Biochemist: A proline in a proline-rich loop stands out at this site, with several binder side chains gathered around it. The target is an archaeal SCP2 domain-containing protein, and the design is a 63-residue minibinder.

The target reads: MPVKSFDFSKMDGRRLTKVAERYPNLRVDHNSSVTLISETGEREASVDFRFTANYRAAEAVIGLIQIEGTLVWEGDAKALVRDWSSKGQMPVDAANEIHTVIMTNCIPEAVILAKELRLPPPIPIPQVNIQQPGKPPKGRSPEVA

The starting binder reads: GYHYKAALKYTKKTSTLQLSILYSEDDDAEFEEFEDDEDDYYGYFEGEDVYKLLFFLFFNIFN

Computed backbone of the complex, before any changes:
Amino acid sequence: MPVKSFDFSKMDGRRLTKVAERYPNLRVDHNSSVTLISETGEREASVDFRFTANYRAAEAVIGLIQIEGTLVWEGDAKALVRDWSSKGQMPVDAANEIHTVIMTNCIPEAVILAKELRLPPPIPIPQVNIQQPGKPPKGRSPEVA
Amino acid sequence: GYHYKAALKYTKKTSTLQLSILYSEDDDAEFEEFEDDEDDYYGYFEGEDVYKLLFFLFFNIFN
Repeated sequence: MPVKSFDFSKMDGRRLTKVAERYPNLRVDHNSSVTLISETGEREASVDFRFTANYRAAEAVIGLIQIEGTLVWEGDAKALVRDWSSKGQMPVDAANEIHTVIMTNCIPEAVILAKELRLPPPIPIPQVNIQQPGKPPKGRSPEVA
Repeated sequence: GYHYKAALKYTKKTSTLQLSILYSEDDDAEFEEFEDDEDDYYGYFEGEDVYKLLFFLFFNIFN
């Protein structure tokens, strides 16, 4: 794995409206942003990130989640830092990798924070649909025992 | 019945990936979108495809 470590430095959540049973036209926007990239070794770069989840119901903002931290990326650190310094951008392959790691680490924390704040889940809950693939045996044999 | 819609957008200029989830009932709520007129990337997902997207994101935590 080219991401060698991942550390949170800030977790902030706020519910801005009173708890409701239903939220009309709920929209949750999850944003993963890279805010700084620094070379920390020949093959290492430190990447600072900010993740947010913004909750809107109809036209009202009802909640905000913000998570910040730092990850360590292994790879061609000089090339990554060069692109960042000159363009404020990352090569697409690194961007895919880095943002995937940010999302996979931050979305579960956002689920936890949303629960604590009584906000709706920030991602859909799968619907369970249990089907009987086979019939249980019809009754058991009536035996002495 | 309830439908989930998702949009994935990557903006290169700001190095920002956005995942948007819409929880709609029978409403025709849609994402406001800009067509790809820059180096931005877009994806839109409905119904079962929303869960496939989420599974893809979490599947990578075991790699």

Structural biologist: That is target P124. Beside it, the binder's second strand pairs with target residues L26 to V34. Nothing here is measured; every structure and effect on binding is a prediction. Each step changes the parent, the best design so far.

Biochemist: Binder I61, in the helix, rests on target T104. Would I61->F strengthen the grip?

Structural biologist: No, predicted binding stays roughly where it is. The ring also reaches target N105, apparently to little effect, so I61 stays.

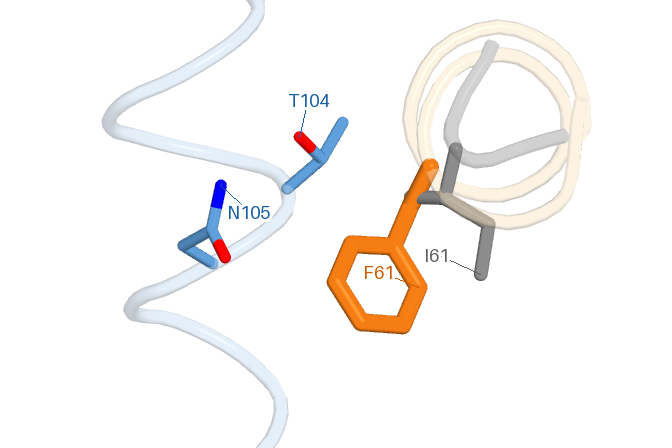
I61->F beside target T104 and N105, with the old side chain gray, the new one orange and target residues blue. Here and below, any dashes link polar atoms that lie close in one sampled model; the discussion ignores those that don't recur across predictions.

Biochemist: Binder Y23 pairs with target L26 and hydrogen-bonds to the backbone of P121 and I123. Third-strand D40 and Y44 lack steady target contacts. True or false: Y23->W, D40->I and Y44->E together strengthen binding.

Structural biologist: True, predicted binding improves, and all three carry forward. W23 keeps the pairing but trades those side-chain hydrogen bonds for packing across target L26, V28 and P122 to P124. Binder E25 also gains target P24, while I40 and E44 stay clear. The broad indole plausibly suits this nonpolar patch, though its share isn't isolated.

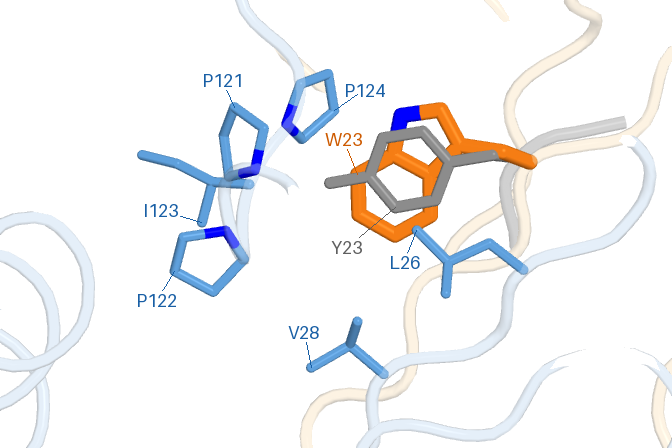
Y23->W beside target L26, V28 and P121 to P124.

Biochemist: Binder N60, in the helix, grazes target T100. Would one expect poorer binding from N60->G?

Structural biologist: No, comparable binding is expected. Glycine loses a contact that probably matters little. The parent stands.

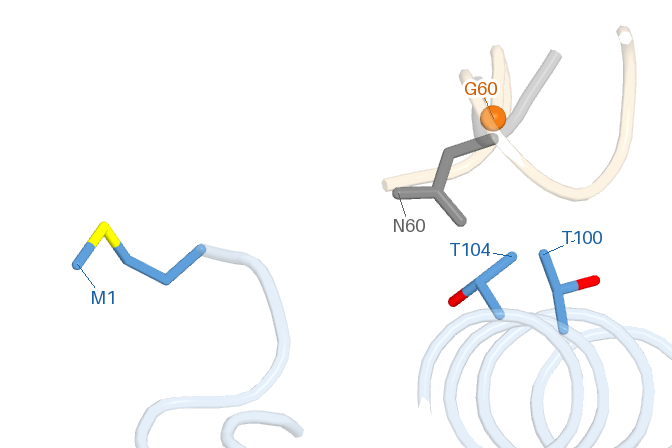
N60->G near target M1, T100 and T104.

Biochemist: Binder Y4, on the first strand, has no steady contact in this parent. I wonder whether Y4->I makes a weaker binder.

Structural biologist: Stronger, in fact, by prediction, so it is kept. I4 settles against target P124, where a compact, branched side chain may fit the proline ring better.

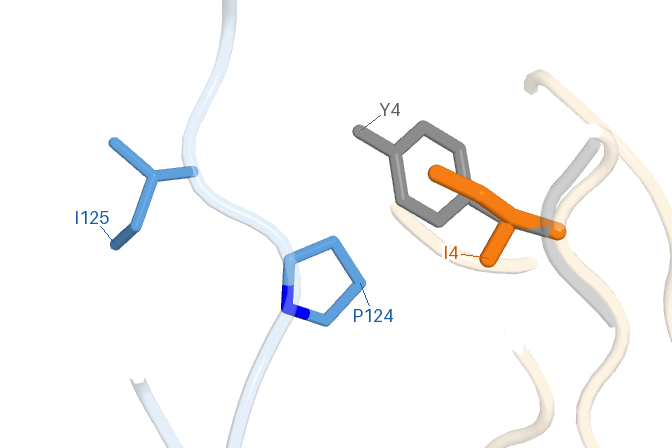
Y4->I beside target P124 and I125.

Biochemist: Binder N60 now lies against target T100. What is the expected outcome of N60->S?

Structural biologist: Likely comparable to the parent, which stays. Serine only brushes target T100 and T104, again suggesting a peripheral position.

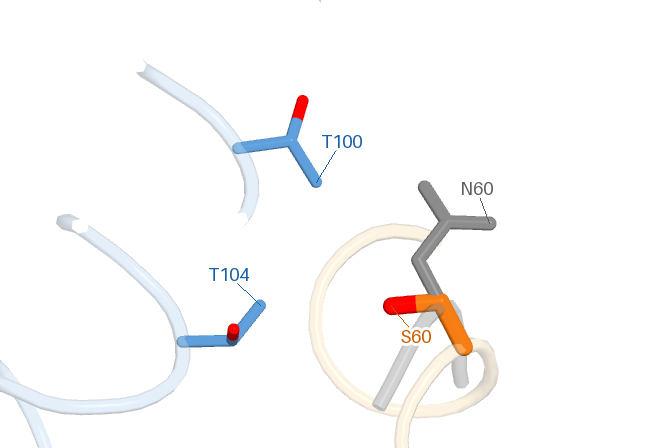
N60->S near target T100 and T104.

Biochemist: Binder loop residue K12 skims target G88 and Q89. On the second strand, I21 pairs with target V28 and touches I123 and P124, while L22 meets target R27. Should K12->L, I21->N and L22->H go into affinity maturation?

Structural biologist: No, predicted binding is far worse. No reliable bound arrangement emerges, so new contacts can't be read. Putting polar asparagine against a nonpolar patch is a plausible cause, but any of the three could contribute.

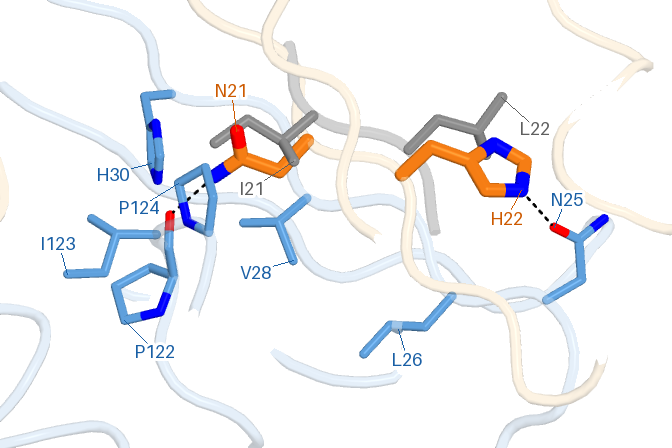
I21->N and L22->H with target L26, V28, I123 and P124.

Biochemist: Binder Y10, on the first strand, leans on the target helix at A95 and H99. Would Y10->R tighten the grip?

Structural biologist: No, computed binding hardly moves, and Y10 stays. Arginine just grazes target V92, and binder S15 loses two hydrogen bonds. New contacts from binder K13 and T14 may compensate.

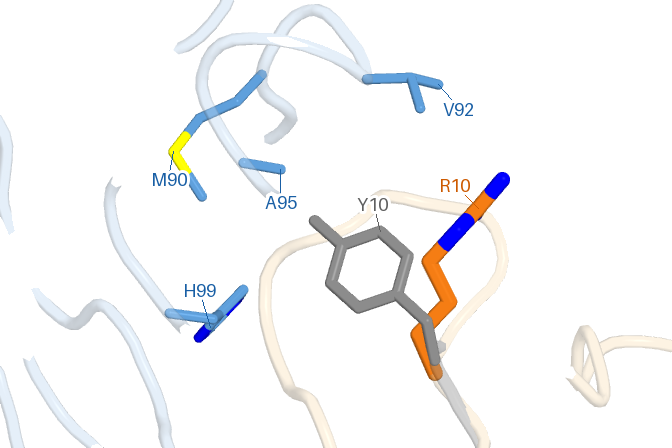
Y10->R near target M90, V92, A95 and H99.

Biochemist: Binder W23 covers the nonpolar patch. In the helix, V50 brushes target P124 and L57 touches target T104. True or false: W23->Y, V50->G and L57->F strengthen binding.

Structural biologist: False; modelled binding weakens, and none is kept. Tyrosine regains its hydrogen bonds but covers less of the patch, G50 loses contact, and F57 meets target M103 and T104. Lost packing may be responsible, though the changes aren't separated.

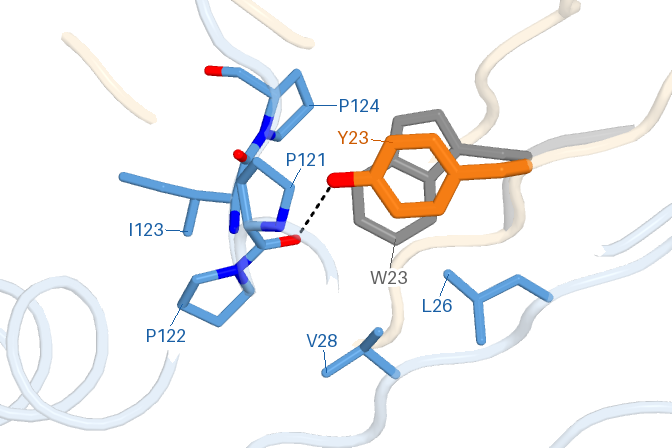
W23->Y beside target L26, V28 and P121 to P124.

Biochemist: Binder L19, midway along the second strand, pairs with and rests against target H30. Would one expect poorer binding from L19->S?

Structural biologist: Yes, far weaker binding is predicted, so leucine stays. Serine keeps the pairing and even adds hydrogen bonds to H30, though bonds to target N31 and N96 disappear elsewhere. Polar contacts must compete with water, and probably cannot replace leucine's nonpolar bulk here.

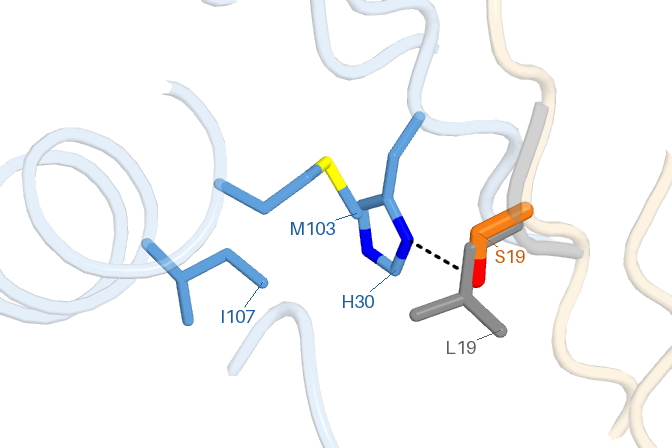
L19->S near target H30, M103 and I107.

Biochemist: Binder Y41, on the third strand, has no lasting contact in this parent. Might Y41->K make a weaker binder?

Structural biologist: Not weaker, just equivalent in the prediction. Lysine doesn't engage the target either, which probably explains it. The parent stands.

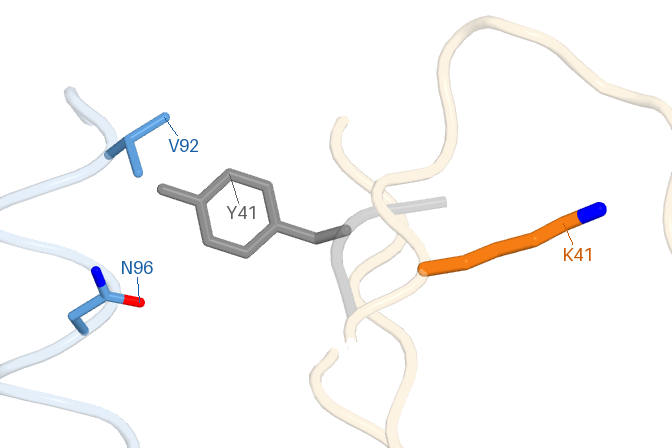
Y41->K near target V92 and N96.

Biochemist: Its neighbour Y42 hydrogen-bonds to target N96. Give me the expected outcome of Y42->S.

Structural biologist: Likely comparable, and it isn't adopted. Serine loses that bond, which therefore seems dispensable.

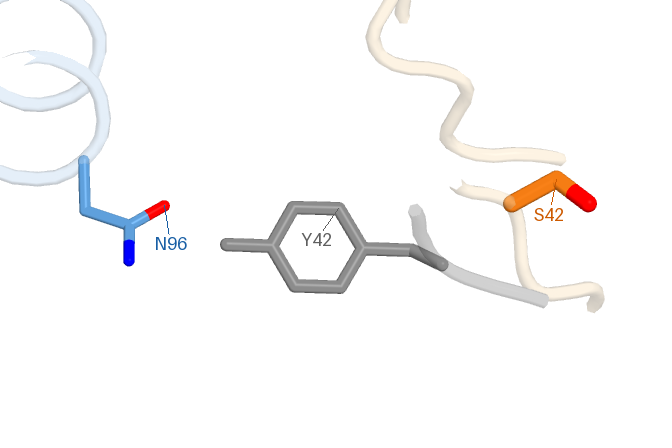
Y42->S near target N96.

Biochemist: Binder K12 still skims target G88 and Q89. Should K12->G go into affinity maturation?

Structural biologist: Optional; predicted binding seems unaffected, and K12 stays. Glycine skims the same residues, so the lysine side chain probably adds little.

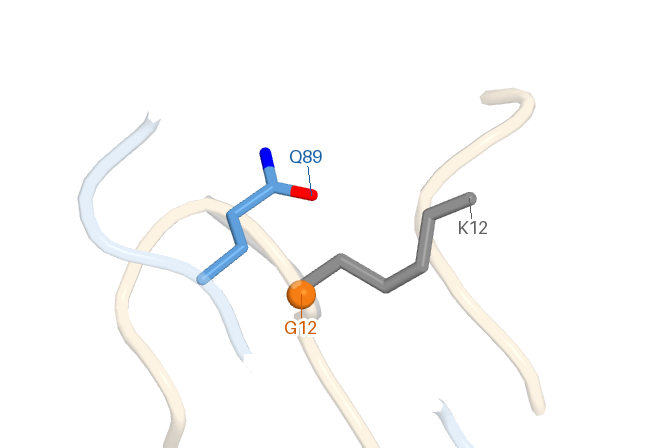
K12->G beside target Q89.

Biochemist: Binder F34, in a loop, and Y41 lack steady contacts, while N60 touches target T100. Would F34->Y, Y41->K and N60->G strengthen the grip?

Structural biologist: No, modelled binding stays about level, and the parent remains. None of the new residues holds the target, consistent with these positions contributing little.

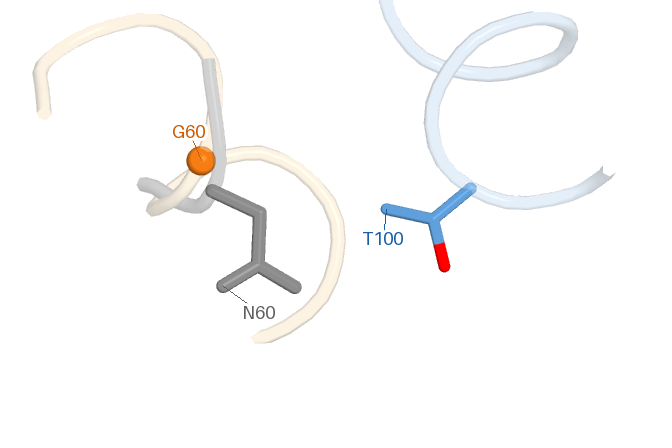
N60->G near target T100.

Biochemist: Binder Q18, on the second strand, touches and hydrogen-bonds to target N31. True or false: Q18->R strengthens binding.

Structural biologist: False; predicted binding is essentially unchanged, so it isn't kept. Arginine preserves both contacts, which may be enough despite its positive charge lying near target R27.

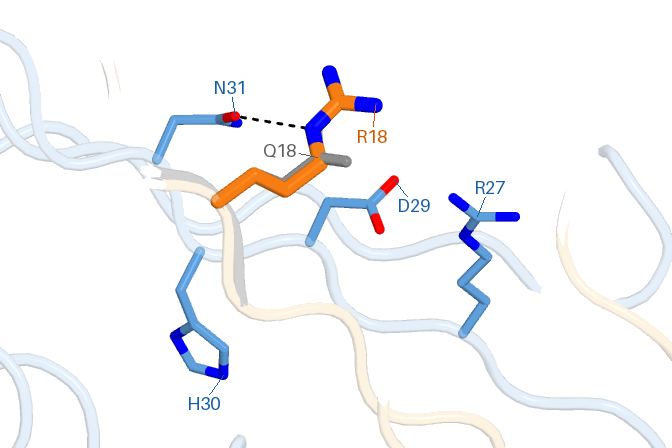
Q18->R near target R27, D29, H30 and N31.

Biochemist: Starting from that same glutamine on target N31, would one expect poorer binding from Q18->D?

Structural biologist: No, better binding is predicted, and D18 joins the parent. It keeps the hydrogen bond, while binder S15 and T16 lose theirs to target V34 and S33. A negative charge might suit target R27, but no salt bridge from D18 appears, and the contacts don't explain the gain.

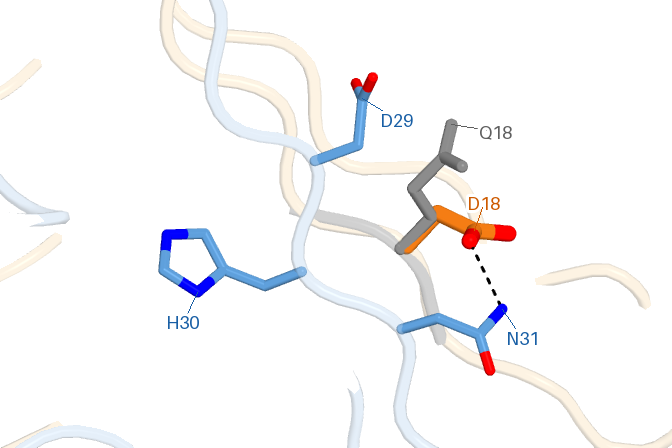
Q18->D near target D29, H30 and N31.

Biochemist: Binder D18 bonds to target N31, W23 covers the patch, and Y51, in the helix, lies on target P124 and P126. I wonder whether D18->Q, W23->Y and Y51->W weaken binding.

Structural biologist: Yes, a far weaker binder is predicted, and all are dropped. Q18 keeps the bond and W51 adds target I125, but binder Y23 covers less of the patch. Undoing the favorable aspartate probably costs something, and losing W23 may too; W51's part is unclear.

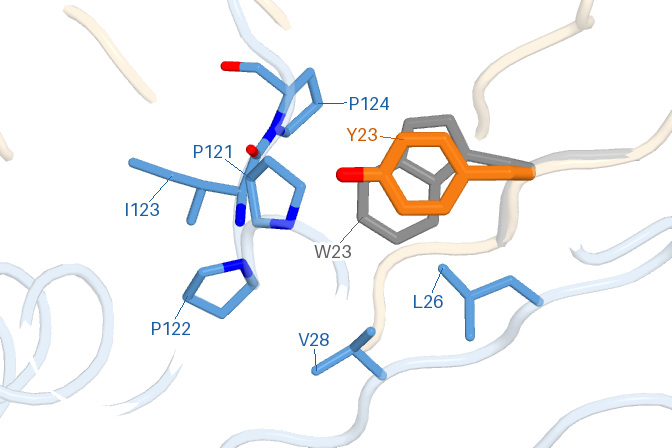
W23->Y beside target L26, V28 and P121 to P124.

Biochemist: Binder I4 touches target P124, K12 meets target Q89, and D18 bonds to target N31. What is expected of I4->V, K12->Y and D18->L?

Structural biologist: Likely severely impaired, so the parent stands. V4 still reaches P124, Y12 grazes Q89, and L18 touches N31 without a hydrogen bond. Leucine may suit that polar neighbour poorly, but binder Y10 and S15 also lose contacts, and the blame can't be assigned.

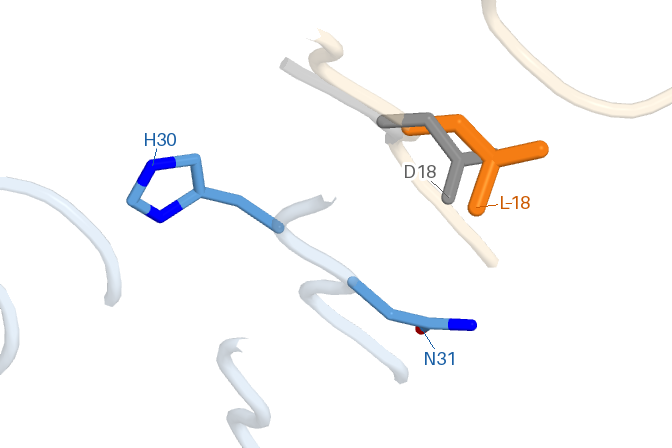
D18->L beside target H30 and N31.

Biochemist: Which design comes out best?

Structural biologist: The one carrying Y4->I, Q18->D, Y23->W, D40->I and Y44->E. It is predicted to bind far better than the start, with a confidently modelled interface.

Its sequence is: GYHIKAALKYTKKTSTLDLSILWSEDDDAEFEEFEDDEDIYYGEFEGEDVYKLLFFLFFNIFN

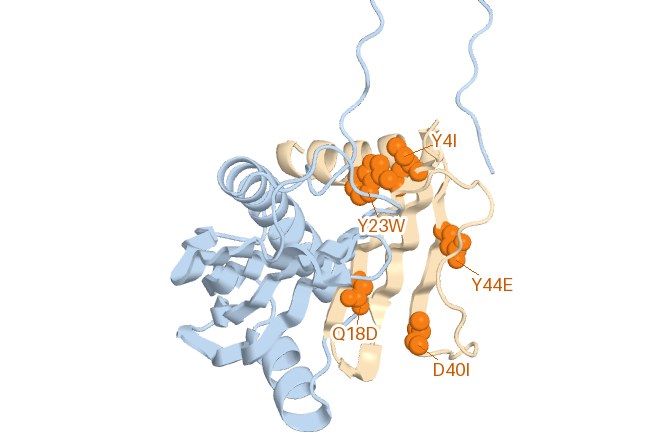
The final complex, with the target pale blue, the binder pale orange and side chains that differ from the start as orange spheres.

Biochemist: So what does this target want from a binder?

Structural biologist: The predictions favor a strand paired along target L26 to S32, with nonpolar bulk at binder L19 and aspartate at 18, facing target N31. Around target P124 they favor isoleucine at binder position 4 and probably I21 and W23, though those two are judged only from combined changes. Binder Y51, L54 and F58 complete the modelled nonpolar face, and E25 and E32 form salt bridges with target R22 and R27.

Binder positions 10, 12, 41, 42, 60 and 61 tolerate the single changes tried. Avoid serine at 19, and be wary of a polar residue at 21, a smaller ring at 23 or leucine at 18. Extra hydrogen bonds appear to be a poor trade for nonpolar packing here.